Side-chain changes at a nanobody interface with Peptidase S24

The target was Peptidase S24 from a Verrucomicrobiota bacterium, possibly a single domain of the protein. Its site consisted of β-strands bearing aromatic and aliphatic side chains, together with charged and polar residues in the strands and adjoining loops.

Target sequence: MKNADIHTGGSGGGFPSPAEHFPKGSLSLDDYLVKRPAATFFMRMEGEALVLQGICPGDILVVDRSLAPAPGDLAVVVVENEYLVRVWRKGKDGGVRLEAANPAFEPIDVPPRHPVDLFGKVTAVVRKL

Starting nanobody sequence: QVQLQESGGGLVMTGGSLRLSCAVSGRTVSSLSMAWFRQAPGKEREFVSGMTASDGSTYSADSVKDRFTISRDKTKNTVYLQMNSLKPEDTAVYYCAATPFFLWGPPQFENPYKYWGQGTQVTVSS

A model of the two together, with the target as the first chain:
């Protein structure tokens, strides 16, 4: 699998001092959060659809396009030409139900004859204070 | 719905300068990664310069990096490409593109960019 060079040059030394005083194998957040760099994108969460899962506007979502969500996972989908981030659930008759983690947002039911336009699975949330 | 409109293209002599504008409607410009792509005659469209949605940091292709600068004006909801020291090989149609996604910088490939302008012609004469 090829990796794009622009995101692999991060600090395997991205820390200010890889001094010999650090244990070998120090934590790299890129390595921890990004398992498949060539399939991974970041985006900011917009709106409040996921606040009851502790995901707030401005949070960075790590999105892996090589993964299919299981029920309960967060997914980025395209609905009516817009990107949405929702909880993936089983729907009626083999369809998909896209839920918000916020009662102010209505679920979206996608029937089985109209496959969901999936962008990718959200695998992590990052918030910088 | 996000729409992008380029302007500012034209004919310029080698060594001259142009400033391209991309007016953004439908979303706040700072919520998008913005990029300029260009397509020269007979060539594939290529990344020129971009600005990430994460923190507004920029990256430009090696061929233009000391000559072109991307910037934005949040009050006008507009992105600019300042092009200096223009060369005949900069002749192309320049496209503004936008995506909510980012990487360790602005995405440098077309695929993540959902929204595109119609393009503005830049011609650099000898």
């Amino acid at each position: 699998m090829k990796n794009a060079d622009i995101h692999t040059g991060g600090s395997g030394g991205g820390f200010p001092s890889p001094a010999e005083h650090f244990p070998k194998g120090s934590l790299s957040l890129d390595d921890y959060l990004v398992k498949r760099p060539a399939a991974t994108f970041f985006m900011r969460m917009e709106g409040e659809a996921l606040v009851l899962q502790g995901i707030c506007p401005g949070d960075i979502l790590v999105v892996d396009r090589s993964l299919a969500p299981a029920p309960g996972d967060l997914a980025v989908v395209v609905v009516e030409n817009e990107y949405l981030v929702r909880v993936w659930r089983k729907g009626k008759d083999g369809g998909v139900r896209l839920e918000a983690a916020n009662p102010a947002f209505e679920p979206i039911d996608v029937p089985p004859r109209h496959p969901v336009d999936l962008f990718g699975k959200v695998t992590a949330v990052v918030r910088k204070l | 719905q996000v729409q992008l409109q380029e302007s500012g293209g034209g004919l310029v002599m080698t060594g001259g300068s142009l400033r391209l504008s991309c007016a953004v409607s439908g979303r706040t410009v700072s919520s998008l990664s913005m990029a300029w792509f260009r397509q020269a005659p007979g060539k594939e469209r290529e990344f020129v310069s971009g600005m990430t949605a994460s923190d507004g940091s920029t990256y430009s292709a090696d061929s233009v990096k000391d000559r072109f600068t991307i910037s934005r004006d949040k009050t006008k909801n507009t992105v600019y490409l300042q092009m200096n020291s223009l060369k005949p090989e900069d002749t192309a149609v320049y496209y503004c593109a936008a995506t909510p996604f980012f990487l360790w910088g602005p995405p440098q490939f077309e695929n993540p960019y959902k929204y595109w302008g119609q393009g503005t012609q830049v011609t650099v004469s000898s």

All structures and binding effects described here were computed, and none was measured. Numbering ran sequentially along each chain, following no antibody scheme.

In the starting model, the binder's CDR3 laid F101 and F102 against target F41, F42 and M43, while CDR1 reached target E46 and CDR2 met target R44. Each trial altered the best design so far, called the parent, and its changes were carried forward only if they improved on it.

In trial 1, L103V+K114M was predicted to weaken binding greatly. In the parent, L103 had rested on target F41, and K114 on target N81 and Y83. The variant could not be placed reliably, and the effects of the shorter side chain and the lost charge could not be separated.

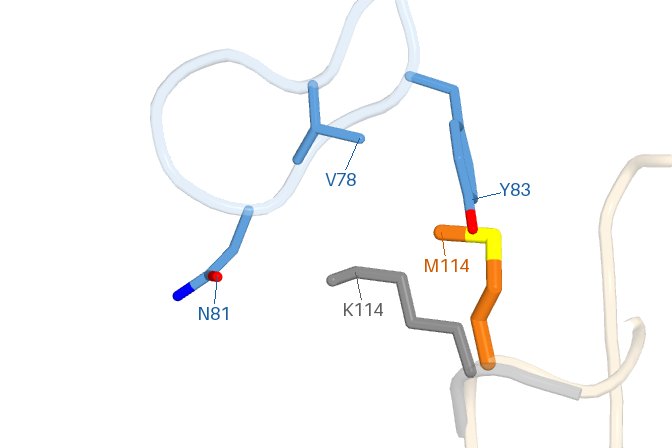
K114M overlaid on the parent's pose near target V78, N81 and Y83, with the old side chain gray, the new one orange and target residues blue. The close-ups each come from a single predicted structure, whose polar contacts are dashed; the text goes by what most predictions agree on, which may be fewer bonds.

With S31R+P100D in trial 2, the complex was expected to form far less readily. Binder P100 had lain against target Y83, while S31 only grazed target E46. No dependable pose emerged, although a carboxylate beside an aromatic ring plausibly carried a desolvation cost.

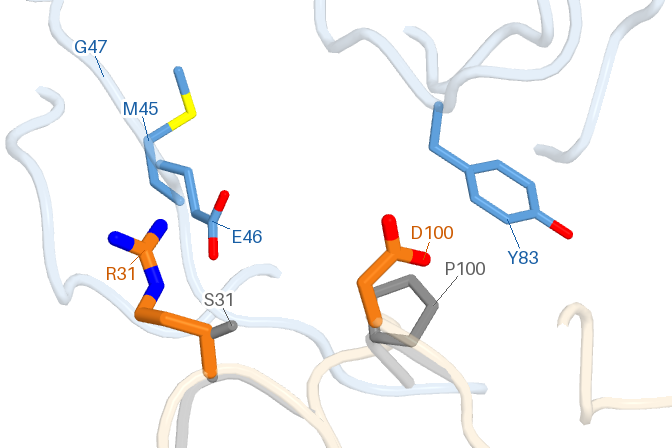
P100D and S31R overlaid on the parent's pose near target E46 and Y83.

The R27K+S31P+F101W+Q108S variant of trial 3 was modelled as binding much more weakly than the parent. Binder R27 had formed a salt bridge with target E46, and F101 had nestled among target F41, M43, V76, Y83 and F119. Tryptophan may have been too large for that space, but the variant's placement was uncertain.

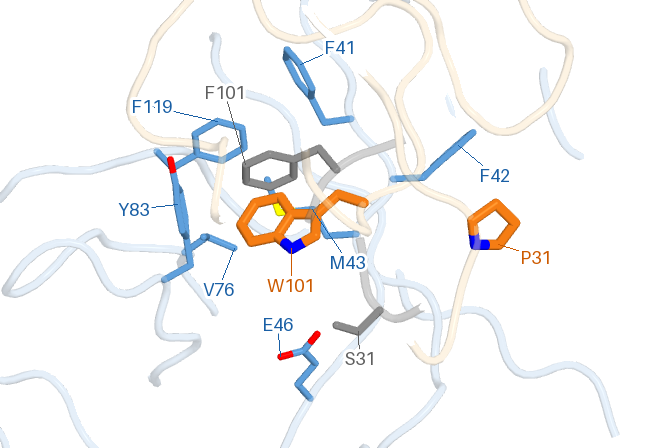
F101W and S31P with target F41, M43, E46, Y83 and F119.

Predicted binding was severely impaired by R27S+F101M+F102W+L103M in trial 4. Binder F102 had shared a backbone hydrogen bond with target F42 and pressed against F42, M43 and I60. The replacements in CDR3 were all hydrophobic, which suggested that shape mattered too, although the salt bridge from binder R27 was also removed.

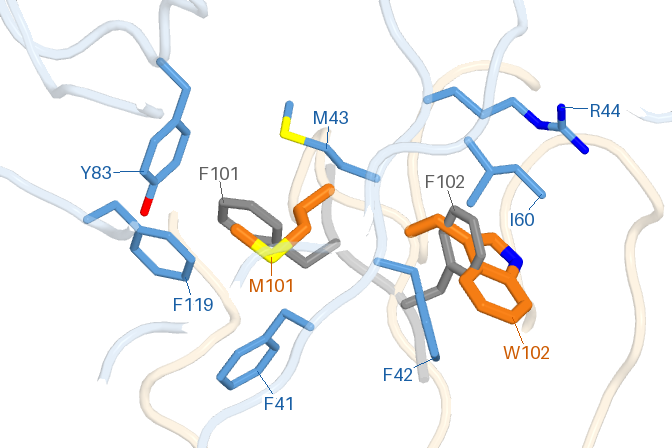
F102W and F101M overlaid on the parent's pose near target F42, M43, I60 and F119.

With F102P+W104I in trial 5, the nanobody was expected to bind far worse. Proline lacks an amide hydrogen and probably disturbed the backbone pairing with target F42. Binder W104 had touched target D30, V34 and F42, and isoleucine could not reproduce its hydrogen bond to D30.

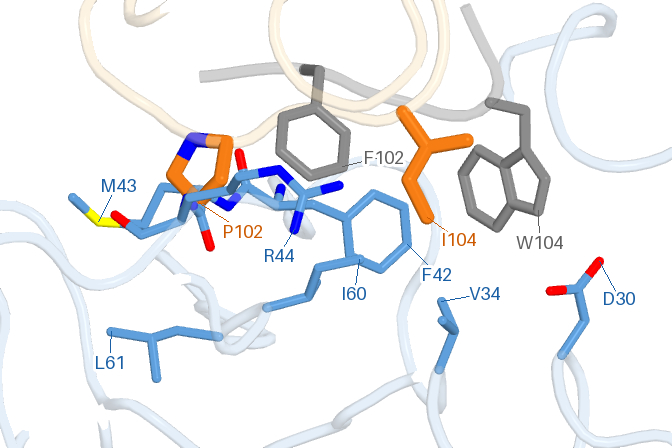
W104I and F102P overlaid on the parent's pose near target D30, V34, F42 and I60.

Trial 6 concerned S54D+W104N, and computed binding worsened. Binder S54 had made a backbone hydrogen bond to target R44. The variant gave no trustworthy pose, but asparagine presumably covered less of target V34 and F42 than tryptophan had.

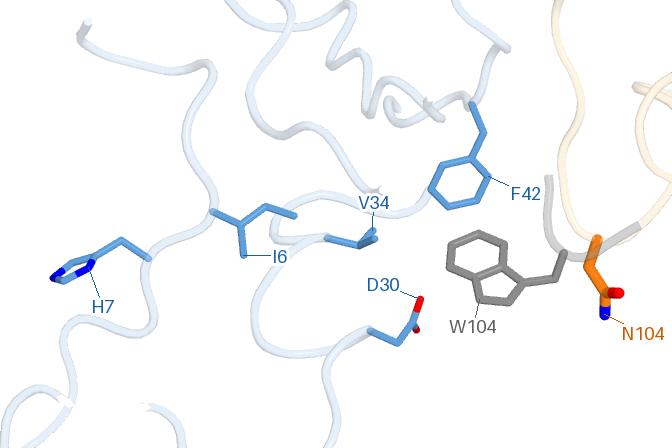
W104N with target D30, V34 and F42.

In trial 7, S31G+A53L+P112Y+Y115F was predicted to weaken binding sharply. Of the replaced residues, only P112 had made substantial contact, with target F41. Losing proline's rigidity may have reshaped CDR3, though no reliable model showed this.

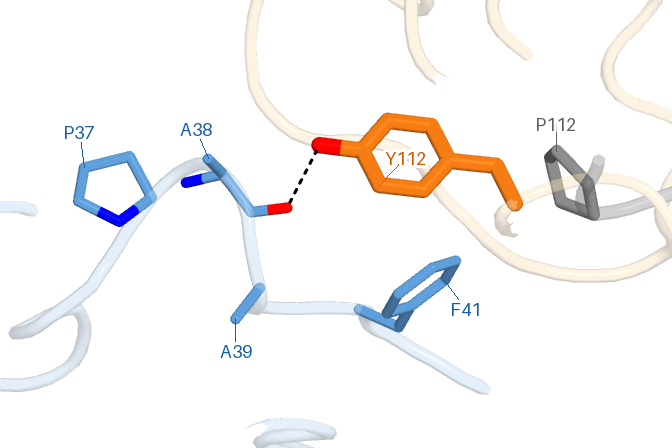
P112Y with target P37, A38, A39 and F41.

After S31Y+A53E+P107A+E110D in trial 8, the complex was expected to form more readily, and the variant became the parent. Two marginal contacts grew substantial: binder Y31 lay against target E46, and E53 formed a salt bridge with target R44. Binder A107 reached target F41, while D110 made no lasting contact. Elsewhere, binder R27 gained a salt bridge to target E82, L103 left target F41, and W104 lost its bond to target D30 and its contact with V34. Longer reach and complementary charge probably outweighed these losses, although no change was tested alone.

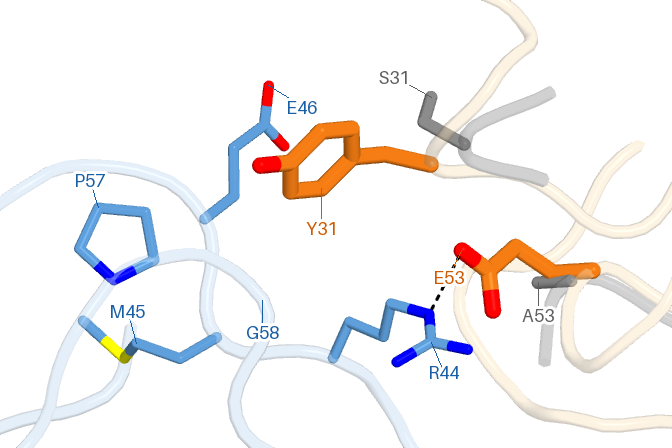
S31Y and A53E with target R44, E46, P57 and G58.

The R27Y+S54R+F101Q+Y115S variant of trial 9 was modelled as binding far more weakly than this new parent. It removed the binder's R27 salt bridges and the Y115 side chain that had hydrogen-bonded to target E82. Its pose was unresolved, but polar glutamine seemed a poor match for the hydrophobic surroundings of binder F101.

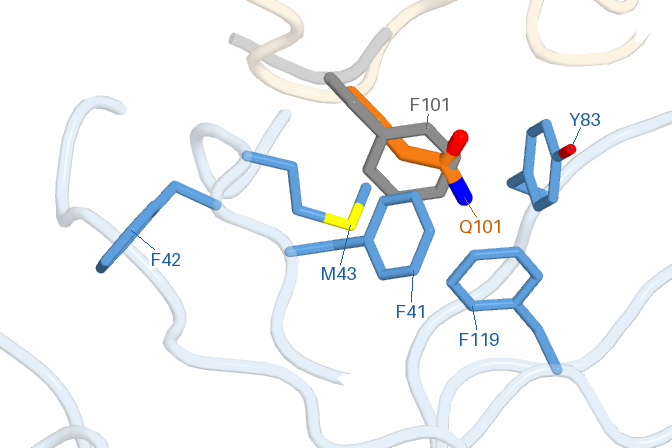
F101Q overlaid on the parent's pose near target F41, M43, Y83 and F119.

Predicted binding was heavily impaired by Y31D+Y115A in trial 10. The two tyrosines had contacted target E46 and E82, respectively. Aspartate offered less surface and may have been repelled by E46, although no convincing pose was obtained.

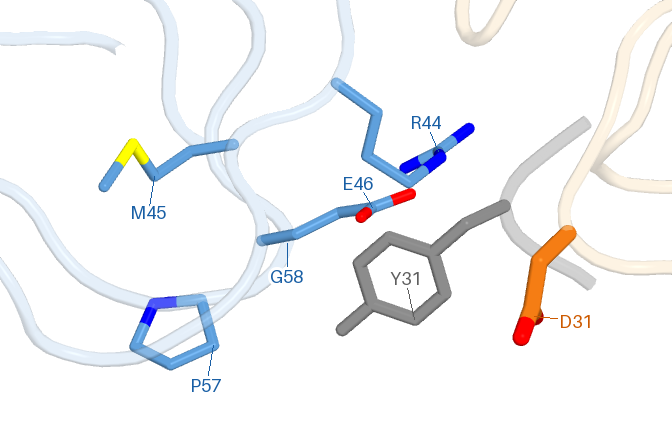
Y31D with target R44, E46, P57 and G58.

With F101Q+F102V in trial 11, the nanobody was expected to bind much worse. The two rings had together covered target F41 through R44, along with I60, Y83 and F119. Since nothing else was changed, the result implicated this pair directly, probably through lost hydrophobic burial.

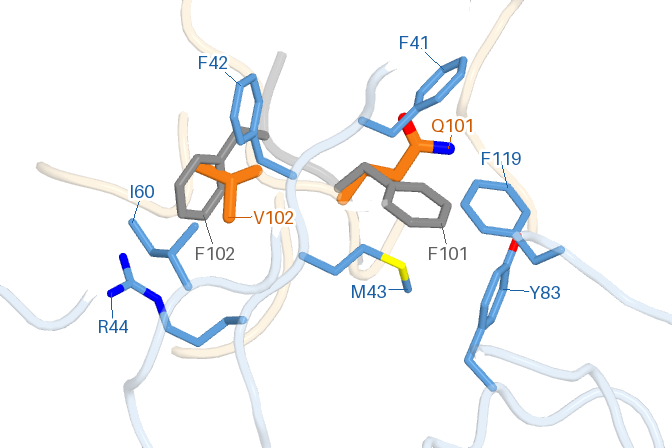
F102V and F101Q with target F41, F42, M43, I60 and Y83.

Trial 12 introduced F101P+W104I+P106V+K114Y, and computed binding deteriorated greatly. All the replaced residues had touched the target: F101 at the aromatic cluster, W104 at target F42, P106 at target F41, and K114 at target V78, N81 and Y83. With no settled pose, the loss could not be assigned among them.

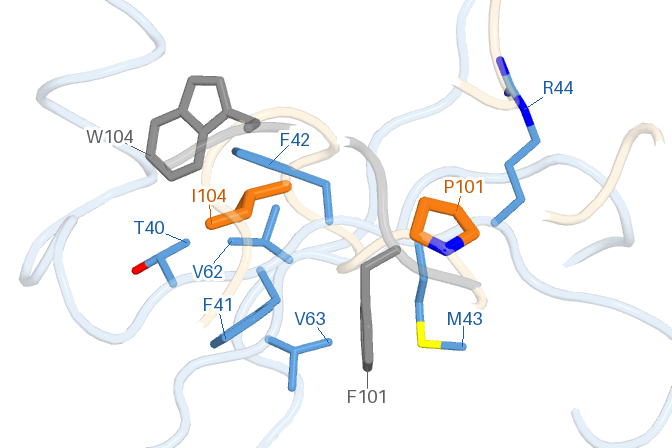
W104I and F101P overlaid on the parent's pose near target F41, F42 and M43.

In trial 13, L32Y+Y115Q was predicted to strengthen binding, and both changes were kept. Binder L32 had made no stable contact, whereas Y32 lay against target E46 and hydrogen-bonded to it, apparently taking over from binder Y31. Q115 only brushed target N81 and E82, giving up the tyrosine's bond to E82, while binder K114 gained a backbone bond to N81. A hydroxyl donor beside the E46 carboxylate offered a plausible, though unisolated, explanation.

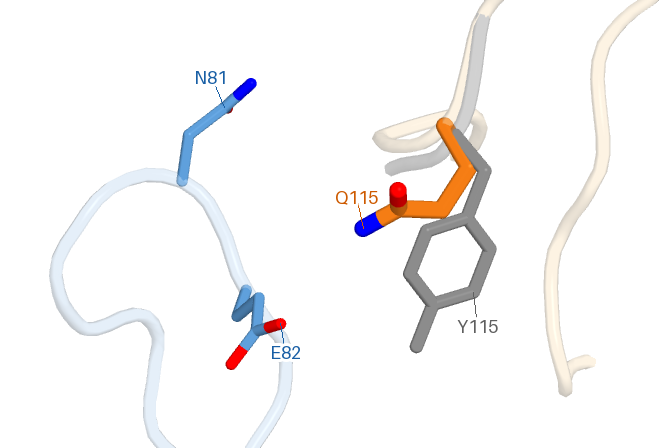
Y115Q near target N81 and E82, with the old binder overlaid on the new pose.

With Y32H+P100K+F101D+N111K in trial 14, the complex was expected to form much less readily. Binder P100 and F101 had both lain against target M43 and Y83, where buried charges would probably be costly. The tyrosine bonded to target E46 was also replaced, and the variant found no reliable position.

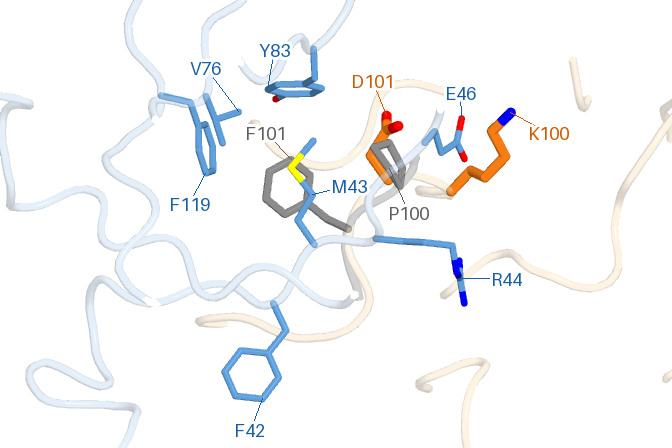
F101D and P100K with target M43, R44, Y83 and F119.

The R27P+P100L variant of trial 15 was modelled as binding more tightly than the parent and replaced it. Binder L100 kept the backbone bond to target R44 and the contact with M43, while exchanging target Y83 for E46. P27 gave up the salt bridge to E46, but binder Q1 and T28 gained hydrogen bonds to that residue, and Y31 settled against target R44. Binder P112 and K114 lost backbone bonds to target Y83 and N81, respectively. Leucine's nonpolar bulk and the rearrangement around E46 may both have contributed.

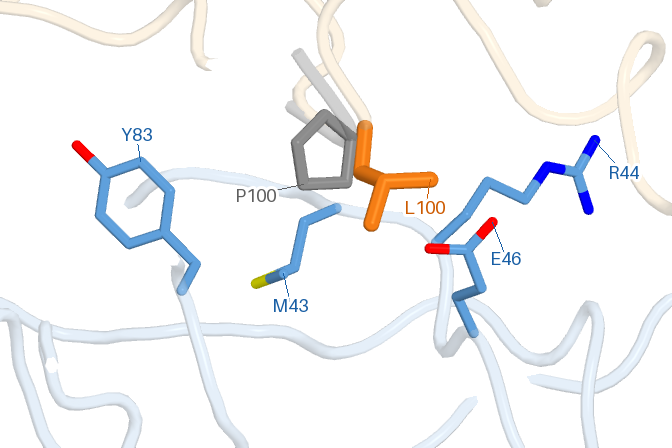
P100L with target M43, R44, E46 and Y83.

Predicted binding was greatly impaired by Y31H+F102G+F109I+N111T in trial 16. Binder Y31 had hydrogen-bonded to the backbone of target G58, F109 had covered target F41 and F119, and N111 had made a backbone bond to target Y83. The pose was uncertain, but shrinking these side chains while deleting the F102 ring likely removed considerable packing.

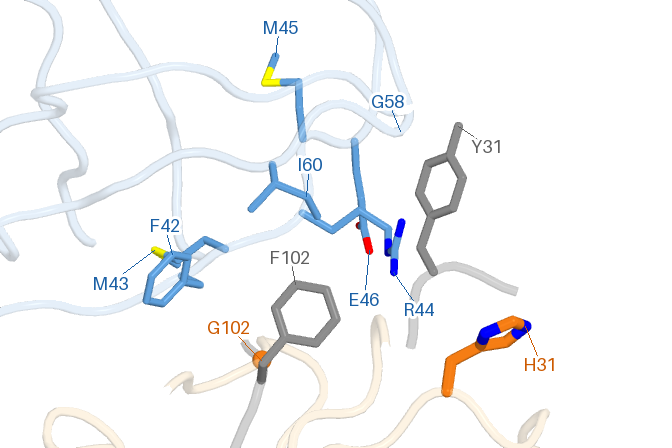
F102G and Y31H with target F42, R44, E46, G58 and I60.

With F102Y+Q108W in trial 17, the nanobody was expected to bind far worse. An added hydroxyl may have fitted poorly near target F42 and I60, or tryptophan may have crowded target F41, where binder Q108 had rested. No dependable structure distinguished these possibilities.

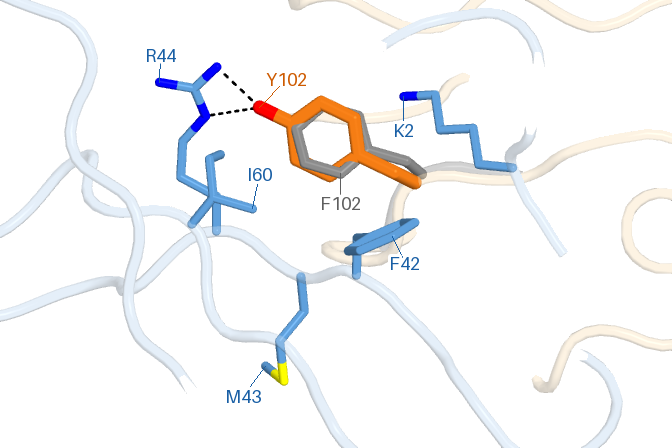
F102Y with target F42, M43, R44 and I60.

The best design was therefore that of trial 15, which carried R27P+S31Y+L32Y+A53E+P100L+P107A+E110D+Y115Q. Its interface was modelled with confidence, and its predicted binding was far better than that of the starting nanobody.

Final sequence: QVQLQESGGGLVMTGGSLRLSCAVSGPTVSYYSMAWFRQAPGKEREFVSGMTESDGSTYSADSVKDRFTISRDKTKNTVYLQMNSLKPEDTAVYYCAATLFFLWGPAQFDNPYKQWGQGTQVTVSS

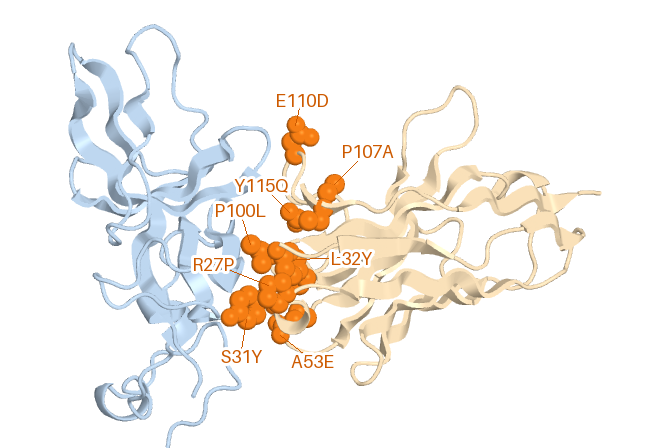
The final complex, with the target pale blue, the binder pale orange and side chains differing from the start as orange spheres.

Taken together, the predictions favored a hydrophobic CDR3 core that paired its backbone with target F42 and R44. Phenylalanine suited binder position 101, against target F41, M43, Y83 and F119, and position 102, against target F42, M43 and I60, with support from binder L100 and F109. Around this core they favored polar complements: tyrosines at 31 and 32 near target G58 and E46, a further donor to E46 in T28, and glutamate at 53 opposite target R44. In the final model, binder K114 and Q115 also hydrogen-bonded to target N81 and E82, whereas the original salt bridge from position 27 was dispensable.

The predictions disfavored every variant that replaced binder F101, F102, W104 or K114, as well as those placing charge at 31 or 100. Because changes always came in groups, these preferences remained inferences, the best supported being to preserve the two central phenylalanines and refine the polar contacts around them.